# Shaping a minibinder against a RelE/ParE family toxin

The binder covers a largely helical face of a type II toxin-antitoxin system RelE/ParE family toxin from Actinomycetota. Nonpolar side chains fill the middle of this face, with charged groups and a strand along its edge.

Target sequence: MQTFISVKYEVKFTGGALRDLDALPSAIAWAVLAFCDGPLAENSKRVGKALRNQLNGLHSARRGESRIIYRVDETVVTVDVVRIRHRAQAYQGKA

Starting binder, 88 residues: MSLPLRLTPLELDPDSRTQSFSATDENGNEGKGVISLDGEAVKFDAPNLSEEAREQIKRMFKNPDIFKAMKRIVRKEFREQGYPVPDD

This is the structural model for those sequences.
Amino acid sequence: MQTFISVKYEVKFTGGALRDLDALPSAIAWAVLAFCDGPLAENSKRVGKALRNQLNGLHSARRGESRIIYRVDETVVTVDVVRIRHRAQAYQGKA
Amino acid sequence: MSLPLRLTPLELDPDSRTQSFSATDENGNEGKGVISLDGEAVKFDAPNLSEEAREQIKRMFKNPDIFKAMKRIVRKEFREQGYPVPDD
Repeated sequence: MQTFISVKYEVKFTGGALRDLDALPSAIAWAVLAFCDGPLAENSKRVGKALRNQLNGLHSARRGESRIIYRVDETVVTVDVVRIRHRAQAYQGKA
Repeated sequence: MSLPLRLTPLELDPDSRTQSFSATDENGNEGKGVISLDGEAVKFDAPNLSEEAREQIKRMFKNPDIFKAMKRIVRKEFREQGYPVPDD
């Protein structure tokens, strides 16, 4: 469905997402940022999926070994990145 | 849909307080740039990148939230290397 003009969303990061970036290897963090301002900003609902239960209202997209958890606000055309999780979280020991 | 632009951090320079990086487009063409911790100075030389990739990287550096996040990552790398880091 993206053969026509799409609305580009403005990407923002919560403090939690910024702290998550600090925990990533630099090369991965840079790759995540490029993904956020590229595919995610252009196709926020297509590149990810809606989450449920206690995470209702959030979406998840995958970029390599990382998952980006974000909120889409269609009214103000923003994507608010809330968390960035590396698939192999054993290094972080996060619960 | 934007095609993958790959950004790869290169060397830190503690004297100029900068991080160099490379950008690679979907065709494998490469450009290089430098981010300064001292303000909004970004230098990017990428005549070989696709127009789409060049536009994406310009957009990234002009988005204050993206740029703040990039500088945060660079500051973290400076700290890990034992270099002085300016305050936020």

The target's W30, L33 and A34 lie under the binder's sheet and two helices, flanked by target acids D22, D37 and E42. All structures and binding outcomes here are computed, not measured. Each variant carries binder substitutions and is compared with the reference, the best design so far, initially the starting binder.

## 1. K76E/E77A

In the binder's second helix, K76 lies against target D22 and hydrogen-bonds to its backbone, while E77 rests on target S26. Predicted affinity is essentially unchanged, so the reference stays. E76 puts a like charge beside D22, and A77 only grazes S26, suggesting that this rim tolerates change.

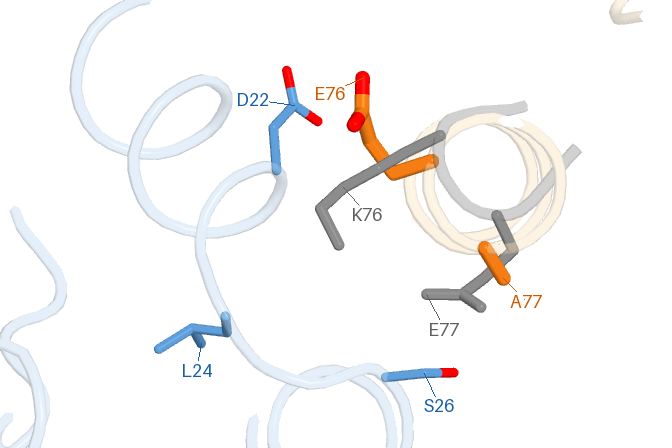
K76E/E77A near target D22, L24 and S26, with old side chains gray, new ones orange and target residues blue. Here and below, any dashes link polar atoms that lie close in one sampled model; the text counts only contacts that most of the models share.

## 2. R59Q/R72Q

R59, in the first helix, forms salt bridges with target D37 and E42 but sits near the positive K8. R72, in the second, touches target L18 and pairs with D22. Predicted affinity holds steady, and neither substitution is kept. Q59 has no lasting contact, while Q72 hydrogen-bonds to the L18 backbone. The lost salt bridges may be worth little because water competes for such charges.

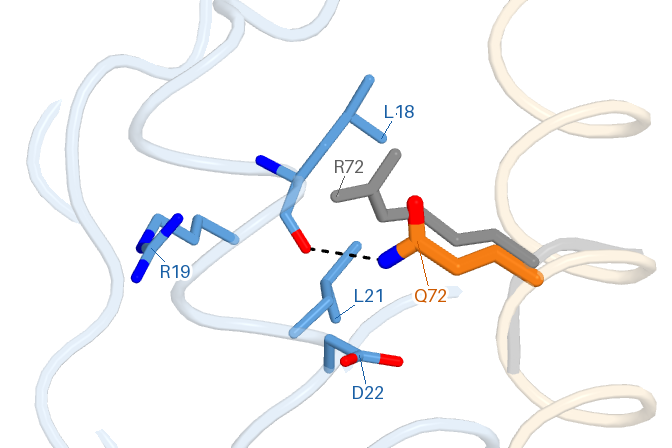
R72Q beside target L18, R19, L21 and D22.

## 3. D65S/I73L

Both sit in the second helix: D65 against target K12 and near the like-charged E10, I73 against target S26, A29 and L33. Predicted affinity is higher, and this variant becomes the reference. S65 sheds the repulsion and hydrogen-bonds to the backbone of target F13, while L73 settles on A29 and W30. Either charge relief or a better nonpolar fit could be responsible.

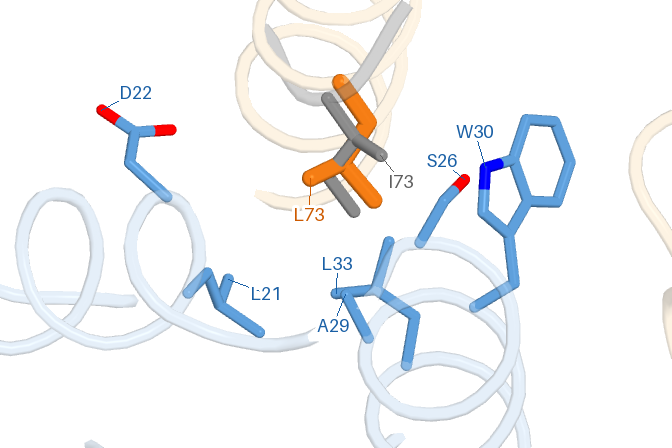
I73L among target L21, D22, S26, A29, W30 and L33.

## 4. T18S/K43V

T18 and K43 occupy the binder's second and fourth strands, without steady target contact. Predicted affinity does not shift, nor does the reference. The replacements also stay off the target, which probably explains the indifference.

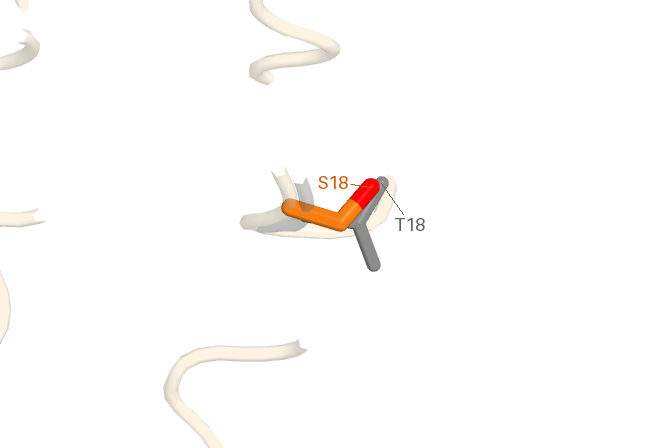
T18S, with no target residue near enough to draw.

## 5. N63M/R72N

The binder's loop residue N63 hydrogen-bonds to the backbone of target V11, and R72 touches target L18 and pairs with D22. The pair gives lower predicted affinity and is discarded. M63 only brushes the target's strand, and N72 hardly reaches L18. Since variant 2 tolerates losing the R72 salt bridge, the likelier cost is the hydrogen bond that methionine's side chain cannot make.

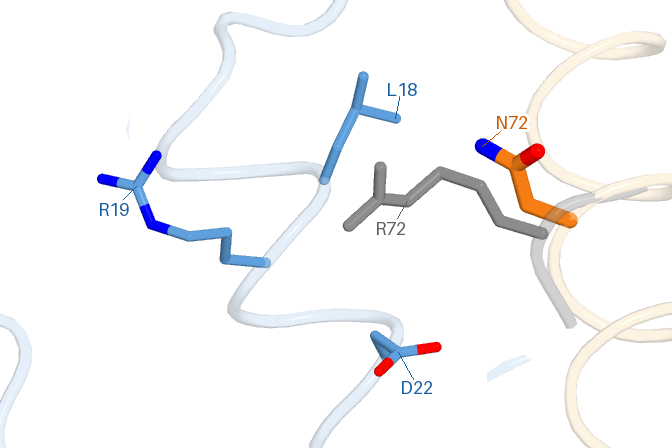
R72N near target L18, R19 and D22.

## 6. L7E/I35V

L7, in the first strand, covers target W30 and A34, and I35, in the third, also meets W30. Predicted affinity is far lower, so the reference stands. The binder shifts: E7 lies on target A31, V35 scarcely reaches W30, and binder P9 loses that ring too. Placing a charge on this nonpolar patch is a plausible cause, though the shorter valine may contribute.

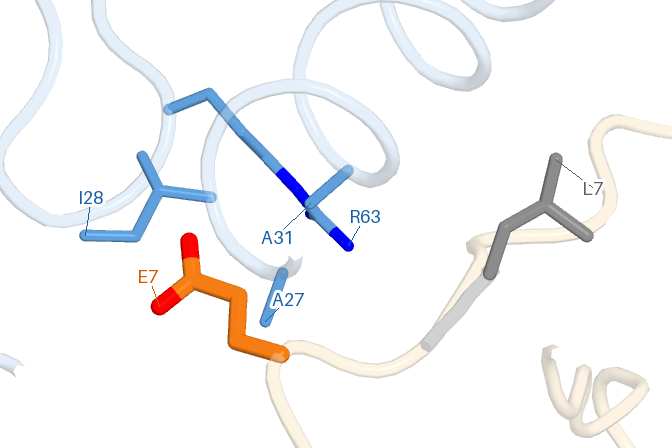
L7E near target A27, I28, A31 and R63, with the old binder laid onto the new pose.

## 7. A69Y/R72V

In the second helix, A69 touches target L33, and R72 meets target L18 and D22. With predicted affinity about level, the reference is retained. Y69 reaches target F13, L18, L21, A29, L33 and I84 and hydrogen-bonds to the A29 backbone, while V72 touches L21. The binder's first helix meanwhile loses contacts with target A34 and D37, perhaps cancelling any gain.

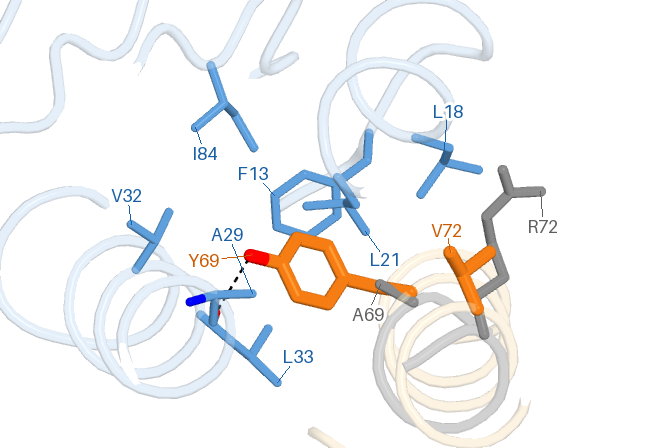
A69Y/R72V among target F13, L18, L21, A29, L33 and I84.

## 8. R59F/R72Y

Here R59 lies against target K8 and pairs with D37, while R72 lies against target L18 and pairs with D22. The result is much lower predicted affinity, and both substitutions are dropped. The rings keep K8 and L18, but binder F21 leaves target W30, and binder Q56 and M60 leave A34. Glutamines are tolerated at both sites, so aromatic bulk disturbing the central packing seems likelier than lost charge.

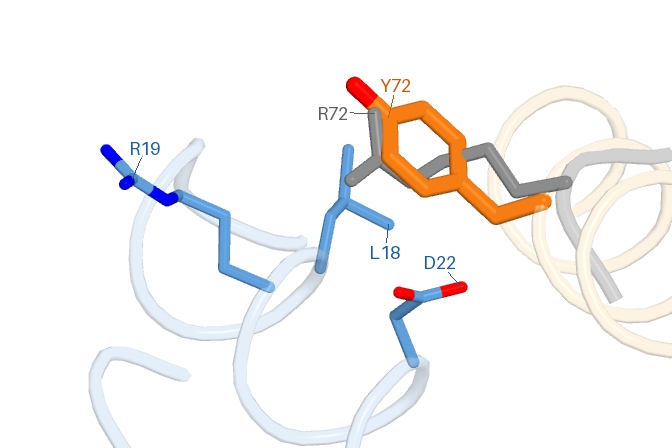
R72Y beside target L18, R19 and D22.

## 9. M1L/L3E

At the binder's N-terminus, M1 skims target E42, and L3 has no steady partner. Predicted affinity comes out higher, making this the new reference. L1 rests on target N43 and V47, while E3 lies against target F35 and forms a salt bridge with R63. The tail seems to extend the interface, although binder L73 also gains target L33, and neither substitution can be credited alone.

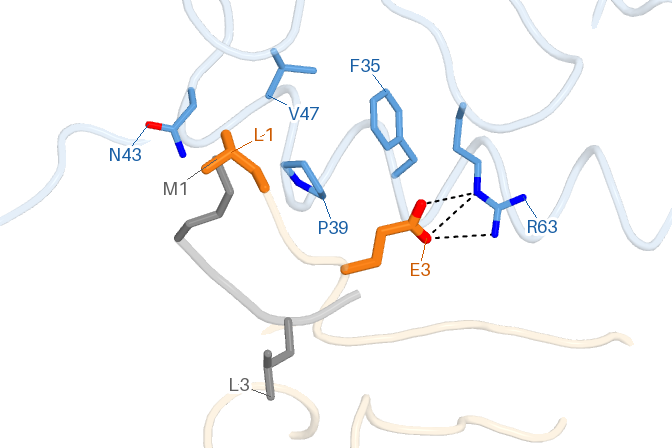
M1L/L3E near target F35, P39, N43, V47 and R63, with the old binder laid onto the new pose.

## 10. S16A/M60Q

S16 is a binder loop residue with no lasting target contact, whereas M60, in the first helix, spans target L33, A34 and D37. Predicted affinity is lower, and the variant is set aside. A16 still has no partner, and Q60 keeps only D37. A polar amide probably covers L33 and A34 less well than methionine does.

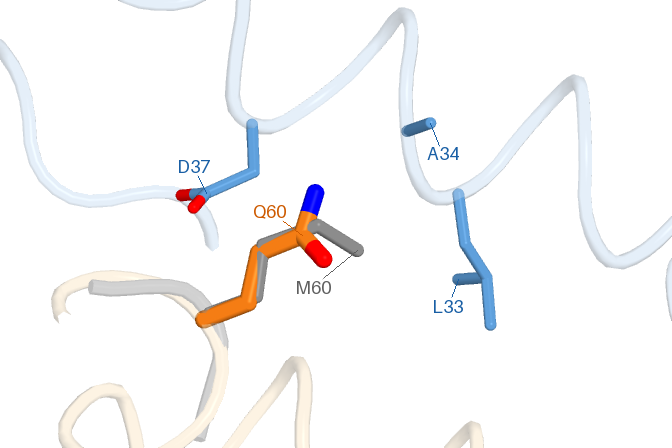
M60Q beside target L33, A34 and D37.

## 11. I35L/K68A

I35 meets target W30 from the sheet, while K68, in the second helix, has no steady partner. Predicted affinity is comparable, leaving the reference in place. L35 only grazes W30, and A68 stays clear. Close contact from position 35 thus looks dispensable, which points toward L7E as the main problem in variant 6.

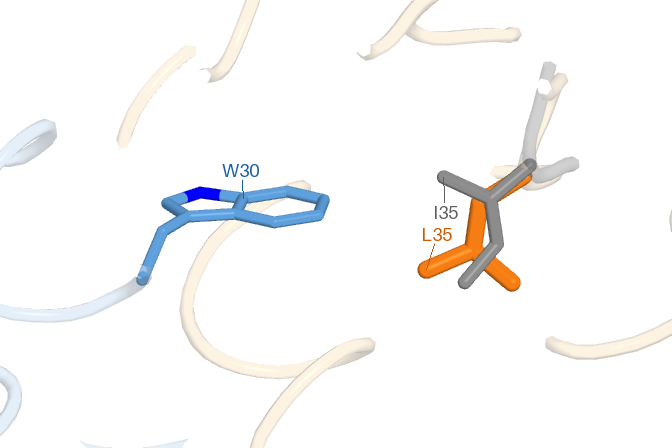
I35L next to target W30.

## 12. R59L/L73D

R59 now touches target K8 and pairs with E42, and L73 nestles among target L21, A29, W30 and L33. Predicted affinity falls far lower, and the variant is rejected. No reliable binding arrangement emerges, so new contacts cannot be assigned. Burying aspartate among nonpolar side chains would be costly and is the likely cause, though R59L may add to it.

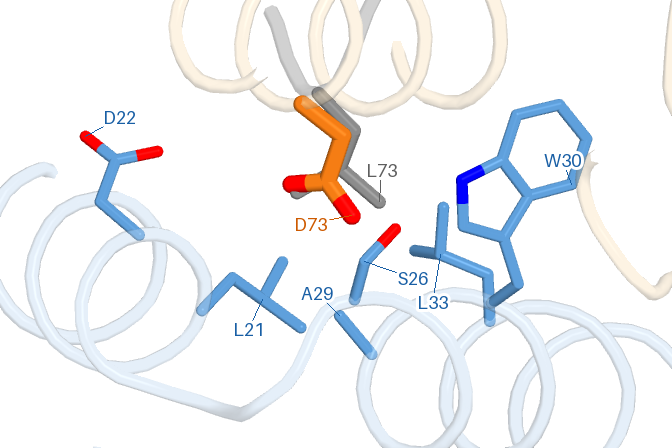
L73D near target L21, A29, W30 and L33, with the variant laid onto the earlier design's pose.

## 13. P9V/L73M

P9, in the first strand, fits against target S26, A27 and W30, and L73 fills the neighbouring nonpolar patch. Lower predicted affinity leaves the reference as it is. V9 keeps only W30, M73 gives up target L21, and binder F21 loses W30. Both replacements are nonpolar, so shape appears to matter too.

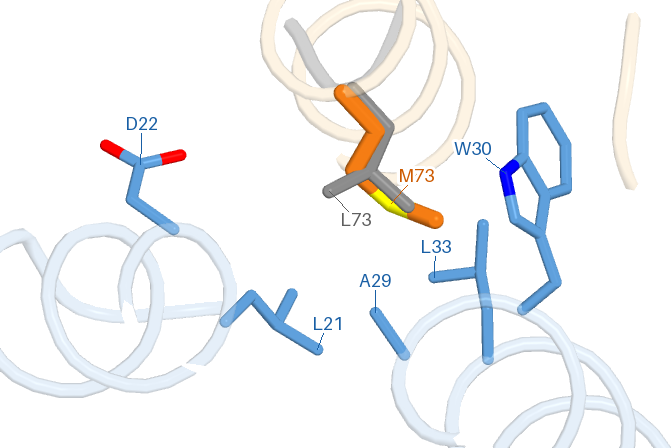
L73M among target L21, D22, A29, W30 and L33.

## 14. E3I/S65V

E3, in the tail, touches target F35 and pairs with R63, while S65 rests on target K12. There is no clear change in predicted affinity, and neither substitution carries forward. I3 loses its hold and V65 touches target F13. Binder S2 gains hydrogen bonds to target E42, so the tail may have an alternative way to attach.

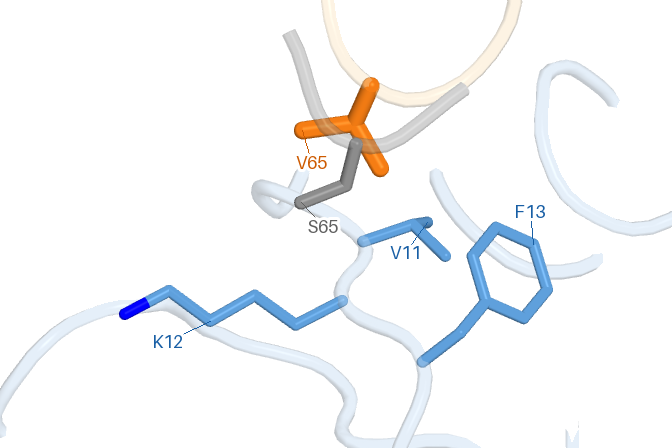
S65V beside target V11, K12 and F13.

## 15. S65A/I66R

At the start of the second helix, S65 touches target K12, and I66 lies on target V11 and D37. Predicted affinity is much lower, so the reference remains. A65 keeps K12, and R66 keeps both partners while adding a salt bridge to D37. These contacts do not explain the drop. Since position 65 accepts valine, the cost of confining a long, charged side chain at 66 is one possibility.

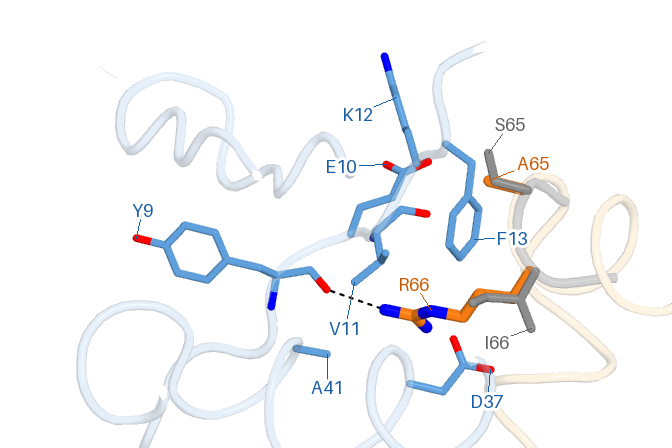
S65A/I66R near target V11, K12, F13 and D37.

## 16. R59A/S65D

R59 contacts target K8 and E42, and S65 contacts target K12. Predicted affinity stays about the same, as does the reference. A59 barely reaches the target, again suggesting that arginine is optional. D65 sits near target E10 but pairs with K12, so repulsion and attraction may balance. That tolerance hints that I73L matters more than D65S in variant 3.

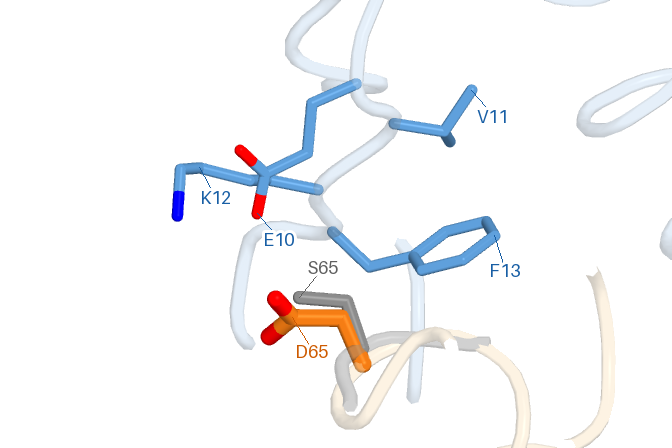
S65D beside target E10, V11, K12 and F13.

## 17. L1V/R72A

L1 covers target N43 and V47, while R72 meets target L18 and D22. The variant matches the reference in predicted affinity and is not adopted. V1 touches target P39 and V47, remaining a nonpolar contact. A72 has no steady partner, but binder R79 takes over the salt bridge to D22, which may compensate.

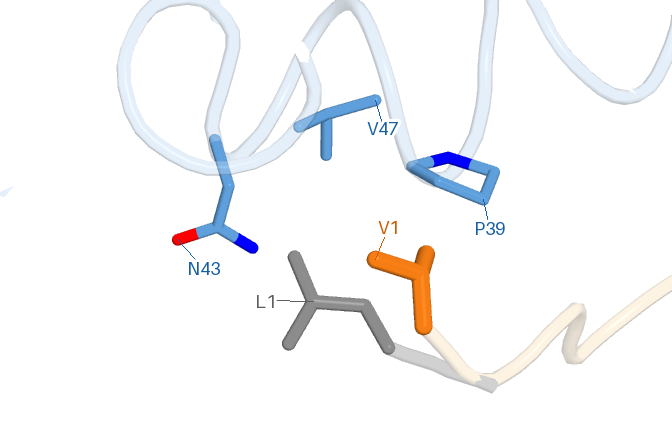
L1V near target P39, N43 and V47.

## 18. E3D/V74P

E3 engages target F35 and R63, and V74, within the second helix, lightly touches target W30. Far lower predicted affinity rules this pair out. D3 keeps the R63 salt bridge but loses F35, and P74 has no lasting contact. Variant 14 tolerates a larger loss at position 3, so suspicion falls on proline, which lacks a backbone NH and can distort a helix.

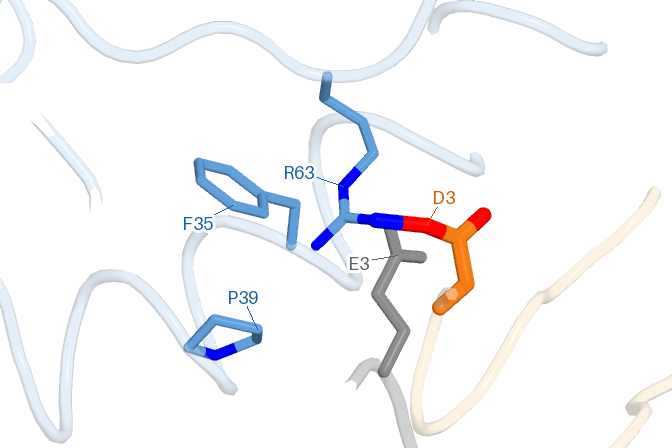
E3D near target F35, P39 and R63.

## 19. P9M/Q56L

P9 sits against target S26, A27 and W30, and Q56, in the first helix, hydrogen-bonds to the backbone of target A34. Predicted affinity is lower, and the reference is kept. M9 holds only W30, L56 cannot make the hydrogen bond, and binder F21 again loses W30. The echo of variant 13 suggests that compact proline helps seat the sheet, though Q56L may share the cost.

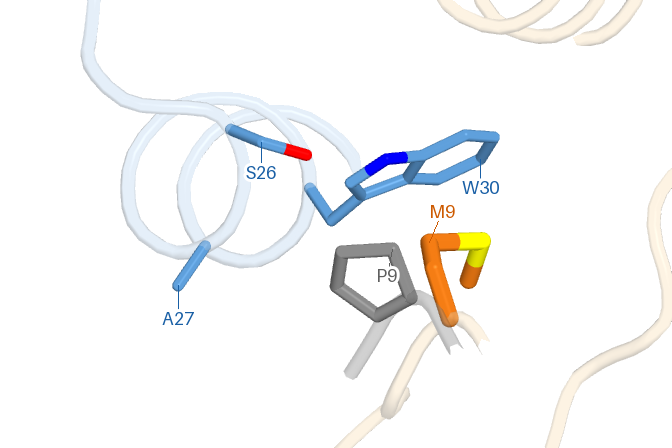
P9M beside target S26, A27 and W30.

## What the predictions favor

The best design overall is variant 9, carrying M1L/L3E/D65S/I73L, with a confidently predicted interface and higher predicted affinity than the start.

Final sequence: LSEPLRLTPLELDPDSRTQSFSATDENGNEGKGVISLDGEAVKFDAPNLSEEAREQIKRMFKNPSIFKAMKRLVRKEFREQGYPVPDD

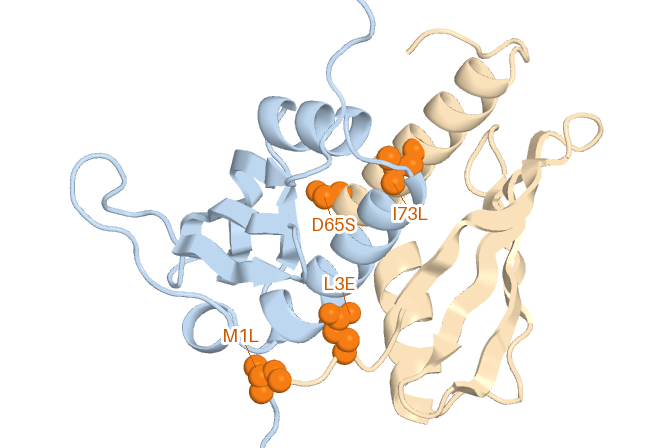
The final complex, with the target pale blue, the binder pale orange and side chains that differ from the start as orange spheres.

Because substitutions come in pairs, individual preferences remain inferences. The predictions favor close nonpolar cover of target W30, L33 and A34, supplied by binder L7, P9, F21, M60, M70 and L73, with compact proline at 9 and leucine at 73. Beside this centre, they favor isoleucine at binder position 66 and amides at 56 and 63 that can hydrogen-bond to the target's backbone. A tail with an aliphatic residue near target V47 and an acid near R63 fits well, though the acid is replaceable.

Binder positions 65, 76 and 77 are forgiving, and the salt bridges from 59 and 72 appear optional. The changes to avoid are charge at binder positions 7, 66 or 73, a polar residue at 60, aromatic rings at 59 and 72 together, and proline within the second helix.